Interviewer: What is the target, and where does the binder sit on it?

Designer: It is a SAM domain-containing protein from Archaea, and the binder is a nanobody placed against a patch of helices, strands and loops. All structures and outcomes here are computed predictions, not measurements.

Interviewer: The target's sequence is: MSYEILWDDKVRDFLRKIHKDESRRIIKKVNSIVDDPRHYLETLVDIRSYKLRIGDFLALIDIDDLKKSISVVLIGHRKEIYKYIQRSGFNKK

The starting nanobody is: QLQLVESGGGLVQAGGSMRLSCAASRNITYVWTGWHRQAPGKQRELVAKIFVDTIDYADSVKGRFTISRDNTKNTVYLQMNSLKVEDTAVYYCAAFWFGETKPYWGQGTQVTVSS

Predicted complex (target, then binder):
Amino acid sequence: MSYEILWDDKVRDFLRKIHKDESRRIIKKVNSIVDDPRHYLETLVDIRSYKLRIGDFLALIDIDDLKKSISVVLIGHRKEIYKYIQRSGFNKK
Amino acid sequence: QLQLVESGGGLVQAGGSMRLSCAASRNITYVWTGWHRQAPGKQRELVAKIFVDTIDYADSVKGRFTISRDNTKNTVYLQMNSLKVEDTAVYYCAAFWFGETKPYWGQGTQVTVSS
Repeated sequence: MSYEILWDDKVRDFLRKIHKDESRRIIKKVNSIVDDPRHYLETLVDIRSYKLRIGDFLALIDIDDLKKSISVVLIGHRKEIYKYIQRSGFNKK
Repeated sequence: QLQLVESGGGLVQAGGSMRLSCAASRNITYVWTGWHRQAPGKQRELVAKIFVDTIDYADSVKGRFTISRDNTKNTVYLQMNSLKVEDTAVYYCAAFWFGETKPYWGQGTQVTVSS
């Protein structure tokens, strides 16, 4: 039974802003993992969320096995996502 | 829009405890959130921050303060134990959204620790 995909509102906004070919590629990649999400996802070293690489983009994904859903909770360019996760944000001047 | 509302401050004697709350208008699980404080005549300083399950504390509060989050209420807490007079400050809730250049700030809540 495939997992349902939940898209965070900020992620939906991001997908609307980027080039359509990139949006389509991202959506296609996330749909491709719904049968067995943990097979395609890697844990992040500094947090307990999962990551999915899509070319130059990185998506953070939360898995809910009870509800059979995956939530796409952040997306952006790989470098910016890693900067955000790794830096504490609040120590930045 | 994101709004942050702090509560729980007040007067407490040294050695006592107090819990601060920060209610957010949106889900903050995947947003760096936390607490800063500003004592009279000093710069605002980070106290504690949380993102998903990652937590970090300023050295001056480790072992005494605990940050936590209730995702069903979009609320972040700061449990402050073994309070000292030097913990006296205005405490601010902050959230730093991915893709933004500045944190969002609450209005602040005064904590006064008397000896």

Numbering runs sequentially along each chain, not by an antibody scheme. What does the first round, P103W, do?

Designer: Pro103, in the binder's CDR3, rests against the target's Phe90. With tryptophan the design ranks far worse, and the start remains the current lead. The variant cannot be placed reliably, so contacts offer no explanation, though tryptophan may be too bulky or lack proline's hold on the loop's shape.

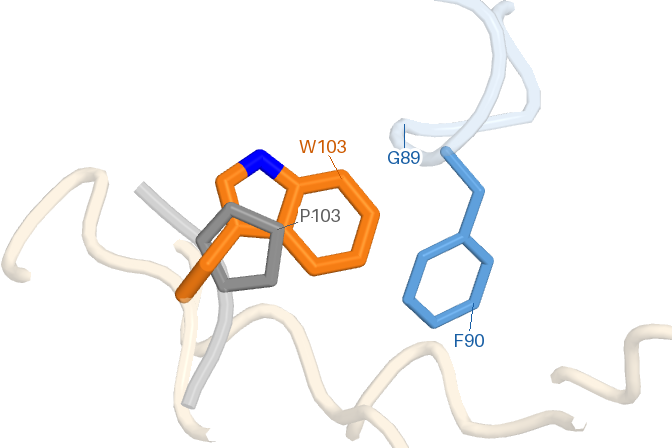
P103W overlaid on the earlier pose, with the old side chain gray, the new one orange and target Gly89 and Phe90 blue. These views use one predicted model apiece and draw its polar contacts as dashes; the text goes by what most predictions agree on, which may be fewer bonds.

Interviewer: What about F98Y?

Designer: Phe98 in CDR3 nestles among the target's Leu74, Gly76, Glu80, Ile81 and Tyr84. Predicted binding is weaker, so phenylalanine stays. Tyrosine touches the same residues, but its hydroxyl may fit poorly in this largely nonpolar spot. Elsewhere, binder Tyr30 trades its hydrogen bond with target Asp62 for one with the backbone of target Tyr50.

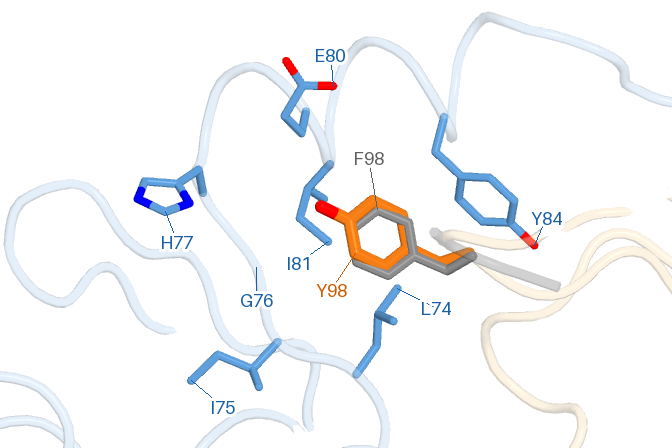
F98Y among target Leu74, Gly76, Glu80, Ile81 and Tyr84.

Interviewer: How does K49S fare?

Designer: Lys49 in CDR2 lies against the target's Ser88 and Phe90. The replacement brings a large predicted loss and is dropped. No dependable model of the complex emerges, so it is only a guess that serine is too short to reach that target loop.

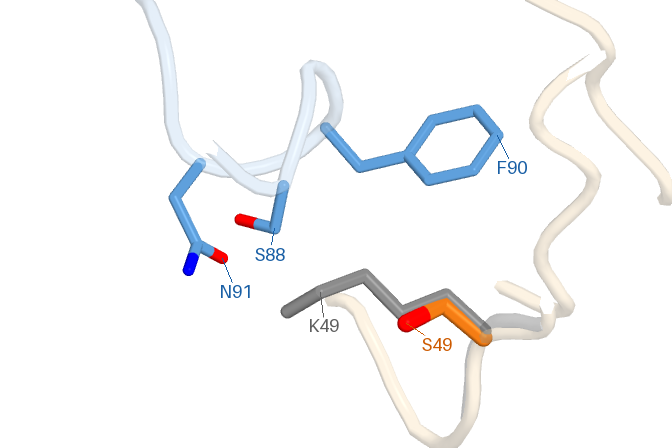
K49S overlaid on the earlier pose, beside target Ser88, Phe90 and Asn91.

Interviewer: And W97E?

Designer: Trp97 in CDR3 leans on the target's Lys10. This variant is predicted to bind better and becomes the current lead. Glutamate still touches Lys10, while binder Asp53 gains a hydrogen bond to the backbone of target Arg48. An acid probably suits the positively charged lysine, although Glu97 forms no salt bridge in this model.

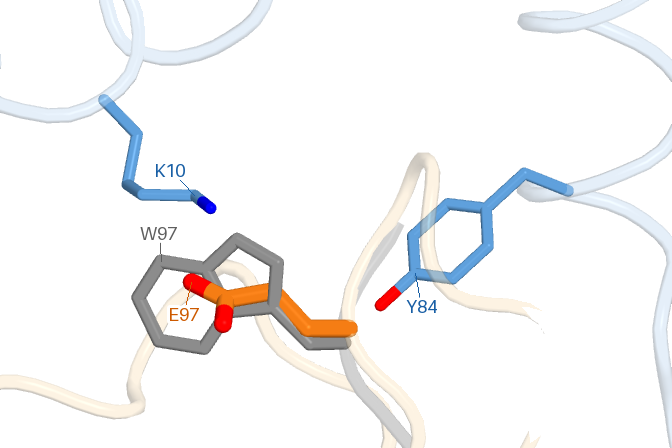
W97E with target Lys10 and Tyr84.

Interviewer: With Glu97 in place, what does Y30A do?

Designer: Tyr30 in CDR1 hydrogen-bonds to the target's Asp62 and touches Val73 as well. Alanine ranks worse and is not kept. It still meets Val73 but no longer reaches Asp62, which suggests that the polar contact is worth having.

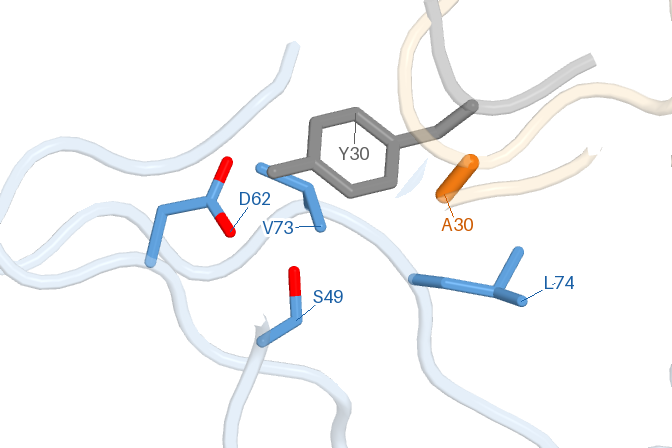
Y30A with target Ser49, Asp62, Val73 and Leu74.

Interviewer: What happens with F96L?

Designer: Phe96 in CDR3 touches the target's Phe90, and its backbone hydrogen-bonds to target Tyr84. The ranking is about the same, so the current lead stands. Leucine preserves the backbone bond and contacts target Gly89 and Phe90, so an aromatic ring seems unnecessary here. Binder Glu97 and Glu100 lose their contacts with target Lys10, at no evident net cost.

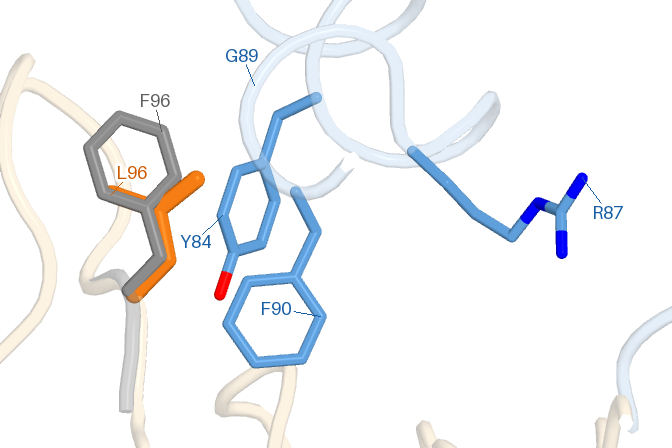
F96L with target Tyr84, Arg87, Gly89 and Phe90.

Interviewer: What about Y30H?

Designer: The binder's Tyr30 again starts out against target Asp62 and Val73. Predicted binding is essentially unchanged, and tyrosine is retained. Histidine keeps both the hydrogen bond to Asp62 and the contact with Val73. A smaller ring appears sufficient if it can still donate a hydrogen bond to the carboxylate.

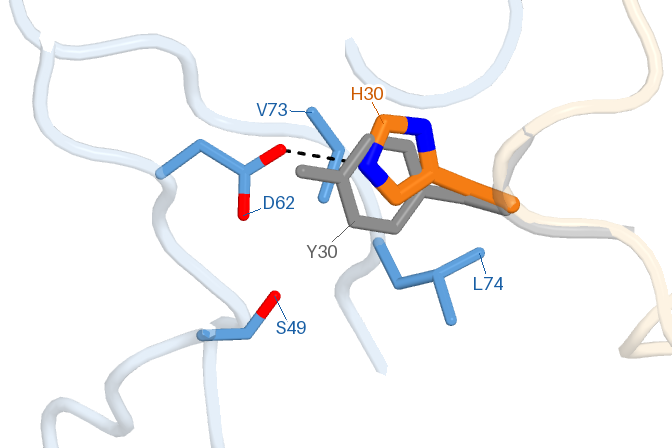
Y30H with target Ser49, Asp62, Val73 and Leu74.

Interviewer: How does W32L compare?

Designer: Trp32 in CDR1 lies against the target's Tyr84, Arg87 and Phe90, hydrogen-bonding to Tyr84 through both its backbone and its ring nitrogen. The result is a predicted loss, so tryptophan stays. Leucine keeps those neighbours and the backbone bond but cannot make the side-chain bond, and binder Asp53 loses its hydrogen bond to target Arg48. Either change might matter in this version of the interface.

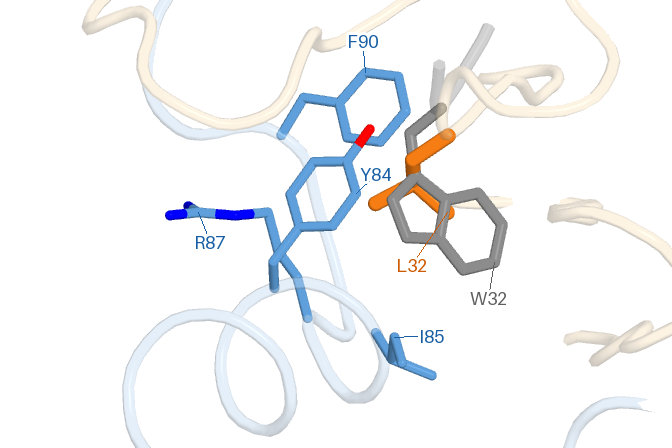
W32L with target Tyr84, Ile85, Arg87 and Phe90.

Interviewer: And F98T?

Designer: In the current lead, binder Phe98 sits against target Gly76, Glu80, Ile81 and Tyr84. Threonine is predicted to bind far worse and is set aside. It reaches only Leu74 and Tyr84 on the target, probably leaving the space underfilled. Taken with the tyrosine result, this points to a need for a large ring without a polar tip.

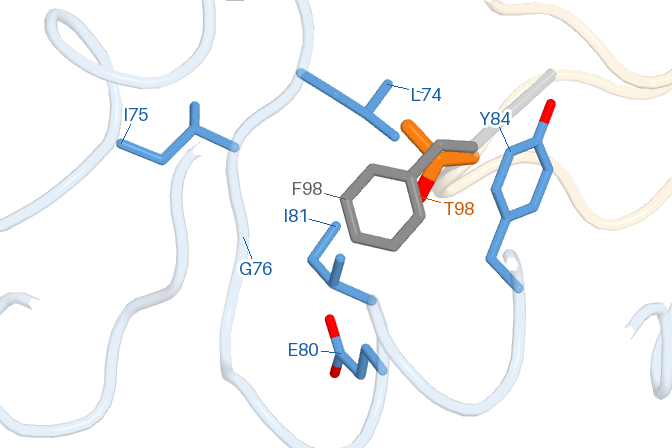
F98T among target Leu74, Gly76, Glu80, Ile81 and Tyr84.

Interviewer: What does T54R do?

Designer: Thr54 in CDR2 hydrogen-bonds to the backbone of the target's Asp46. Arginine ranks better, making W97E/T54R the current lead. It loses that bond and only grazes target Asp46 and Ile47, so the contacts do not explain the result. Longer-range attraction to the acidic Asp46 is one possibility.

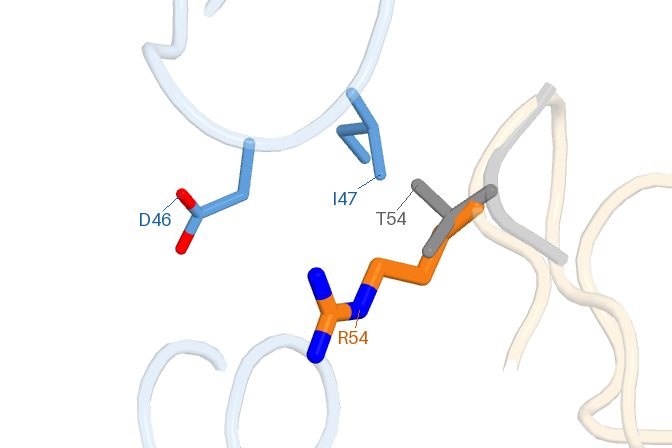
T54R beside target Asp46 and Ile47.

Interviewer: On that background, how does Y30L fare?

Designer: Binder Tyr30 still bonds to target Asp62 and touches Val73. Predicted binding is much weaker with leucine, which is discarded. It contacts the target's Leu60 and Val73 but offers Asp62 no partner. Alanine shares that shortcoming and histidine does not, so hydrogen bonding seems to count for more here than hydrophobic bulk.

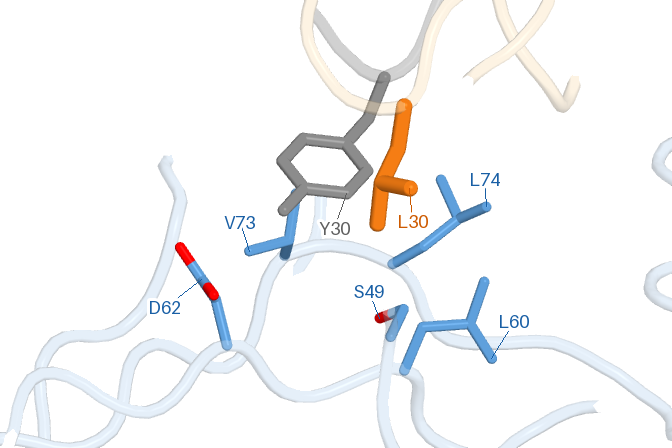
Y30L with target Leu60, Asp62 and Val73.

Interviewer: What about F96L, now alongside Arg54?

Designer: Here binder Phe96 touches target Gly89 and makes its backbone bond to target Tyr84. The two designs rank about level, and the replacement is not adopted. Leucine keeps these contacts and adds target Phe90. The position probably tolerates the swap because its hydrogen bond comes from the main chain.

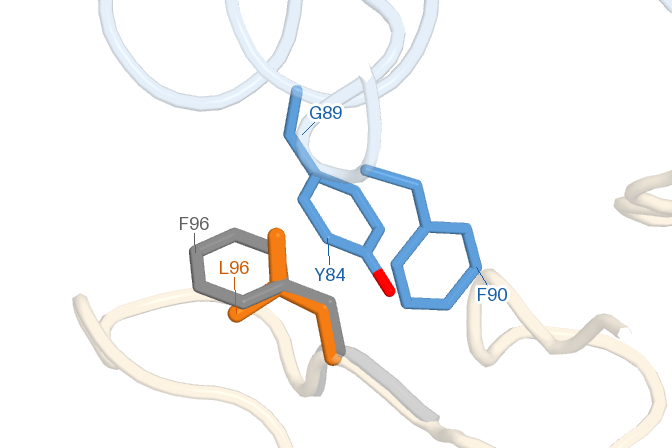
F96L with target Tyr84, Gly89 and Phe90.

Interviewer: And T33V?

Designer: Thr33 in CDR1 only brushes the target's Phe90. There is no appreciable predicted change, so threonine remains. Valine's contact is just as marginal, although binder Pro103 regains its contact with Phe90. Exchanging a hydroxyl for a methyl presumably matters little where the target is so lightly engaged.

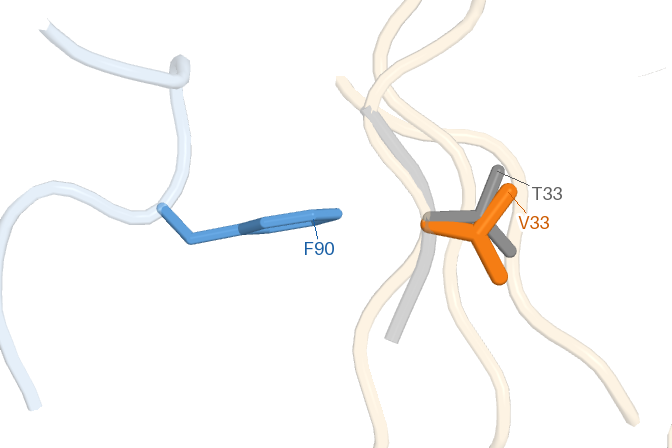
T33V near target Phe90.

Interviewer: What happens with K49E?

Designer: Binder Lys49 now hydrogen-bonds to target Ser88 and lies against Phe90 in the same loop. This round gives a predicted gain, and W97E/T54R/K49E becomes the current lead. Glutamate keeps the Ser88 bond and the Phe90 contact, and adds a hydrogen bond to the backbone of target Gly89. Binder Leu46 also meets Gly89, while binder Asp56 and Ala58 close in on Phe90. Unlike lysine, a carboxylate can accept a bond from a backbone amide, and glutamate likely has the reach that serine lacks.

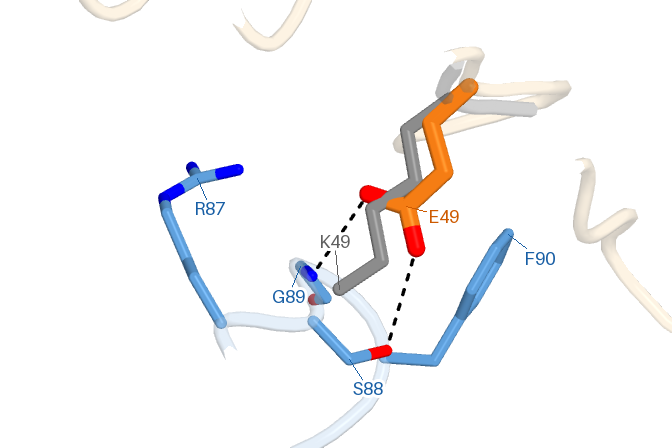
K49E with target Arg87, Ser88, Gly89 and Phe90.

Interviewer: How does E100V compare?

Designer: Glu100 in CDR3 forms a salt bridge with the target's Lys10. Valine ranks far worse, so glutamate is kept. The variant has no trustworthy binding pose to inspect. Removing the charge may contribute, but the bridge also vanishes in the first F96L round without harm, so valine may disturb the loop as well.

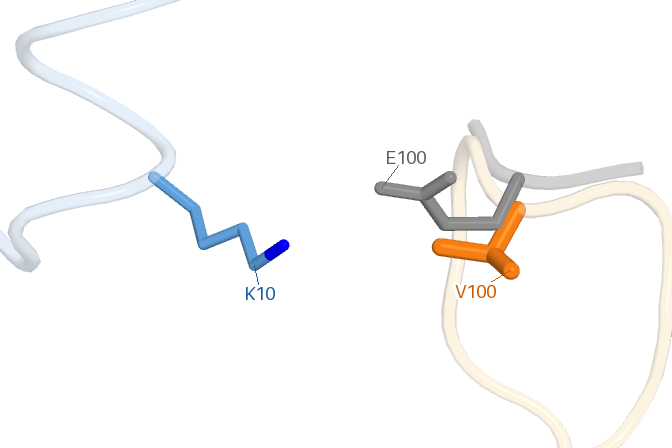
E100V overlaid on the earlier pose, beside target Lys10.

Interviewer: What does Y30H do with Glu49 present?

Designer: Binder Tyr30 now touches target Asp62, Val73 and Leu74, still hydrogen-bonding to Asp62. Predicted binding holds steady, and the current lead is unchanged. Histidine gives up some packing but retains Val73 and the Asp62 bond, which again suggests that this bond is the important feature.

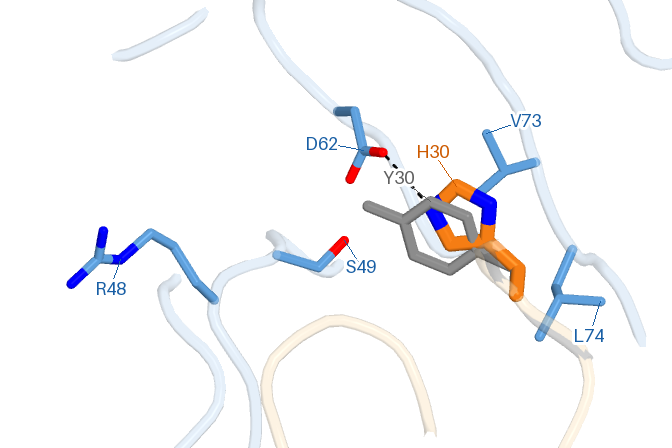
Y30H with target Arg48, Ser49, Asp62, Val73 and Leu74.

Interviewer: And W32L on this background?

Designer: Binder Trp32 rests on target Tyr84 and Arg87, with its backbone and side-chain bonds to Tyr84 intact. This time leucine ranks about the same, though it is not carried forward. It keeps the backbone bond and the Arg87 contact, while binder Arg54 gains hydrogen bonds to the backbone of target Ile85 and Arg87. Those may compensate for the missing ring, an option unavailable in the earlier round, when position 54 holds threonine.

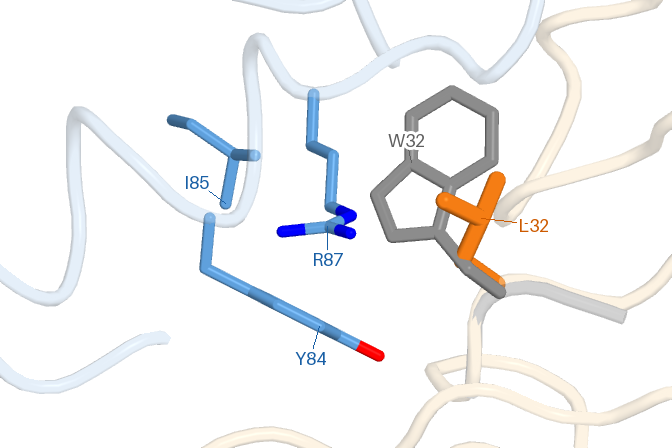
W32L with target Tyr84, Ile85 and Arg87.

Interviewer: Which design ranks best overall?

Designer: K49E/T54R/W97E, which has a confidently modelled interface and is predicted to bind far better than the start. Its sequence is: QLQLVESGGGLVQAGGSMRLSCAASRNITYVWTGWHRQAPGKQRELVAEIFVDRIDYADSVKGRFTISRDNTKNTVYLQMNSLKVEDTAVYYCAAFEFGETKPYWGQGTQVTVSS

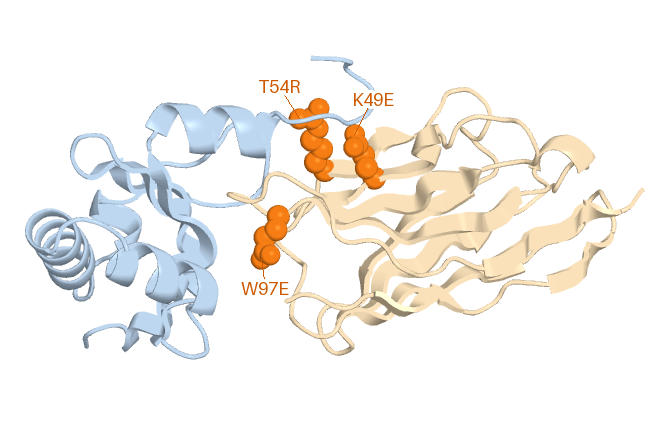
The whole final complex, with the target pale blue, the binder pale orange and the K49E/T54R/W97E side chains as orange spheres.

Interviewer: So what does this target want from a binder?

Designer: The predictions favor a nonpolar core around the target's Tyr84, with phenylalanine at binder position 98 and backbone hydrogen bonds from positions 32, 96 and 98. Binder Phe51 also lies against Tyr84, though no replacement tests it. Position 96 accepts phenylalanine or leucine, while tryptophan is the safer choice at 32 because leucine's cost depends on the background.

Around that core, they favor matched polar groups: tyrosine or histidine at 30 for target Asp62, glutamate at 49 for the target loop from Ser88 to Phe90, and glutamates at 97 and 100 near target Lys10. Arginine is preferred to threonine at 54, for unclear reasons. They argue against a small or hydroxyl-bearing side chain at 98, a purely nonpolar one at 30, serine at 49, valine at 100, and tryptophan in place of the binder's Pro103.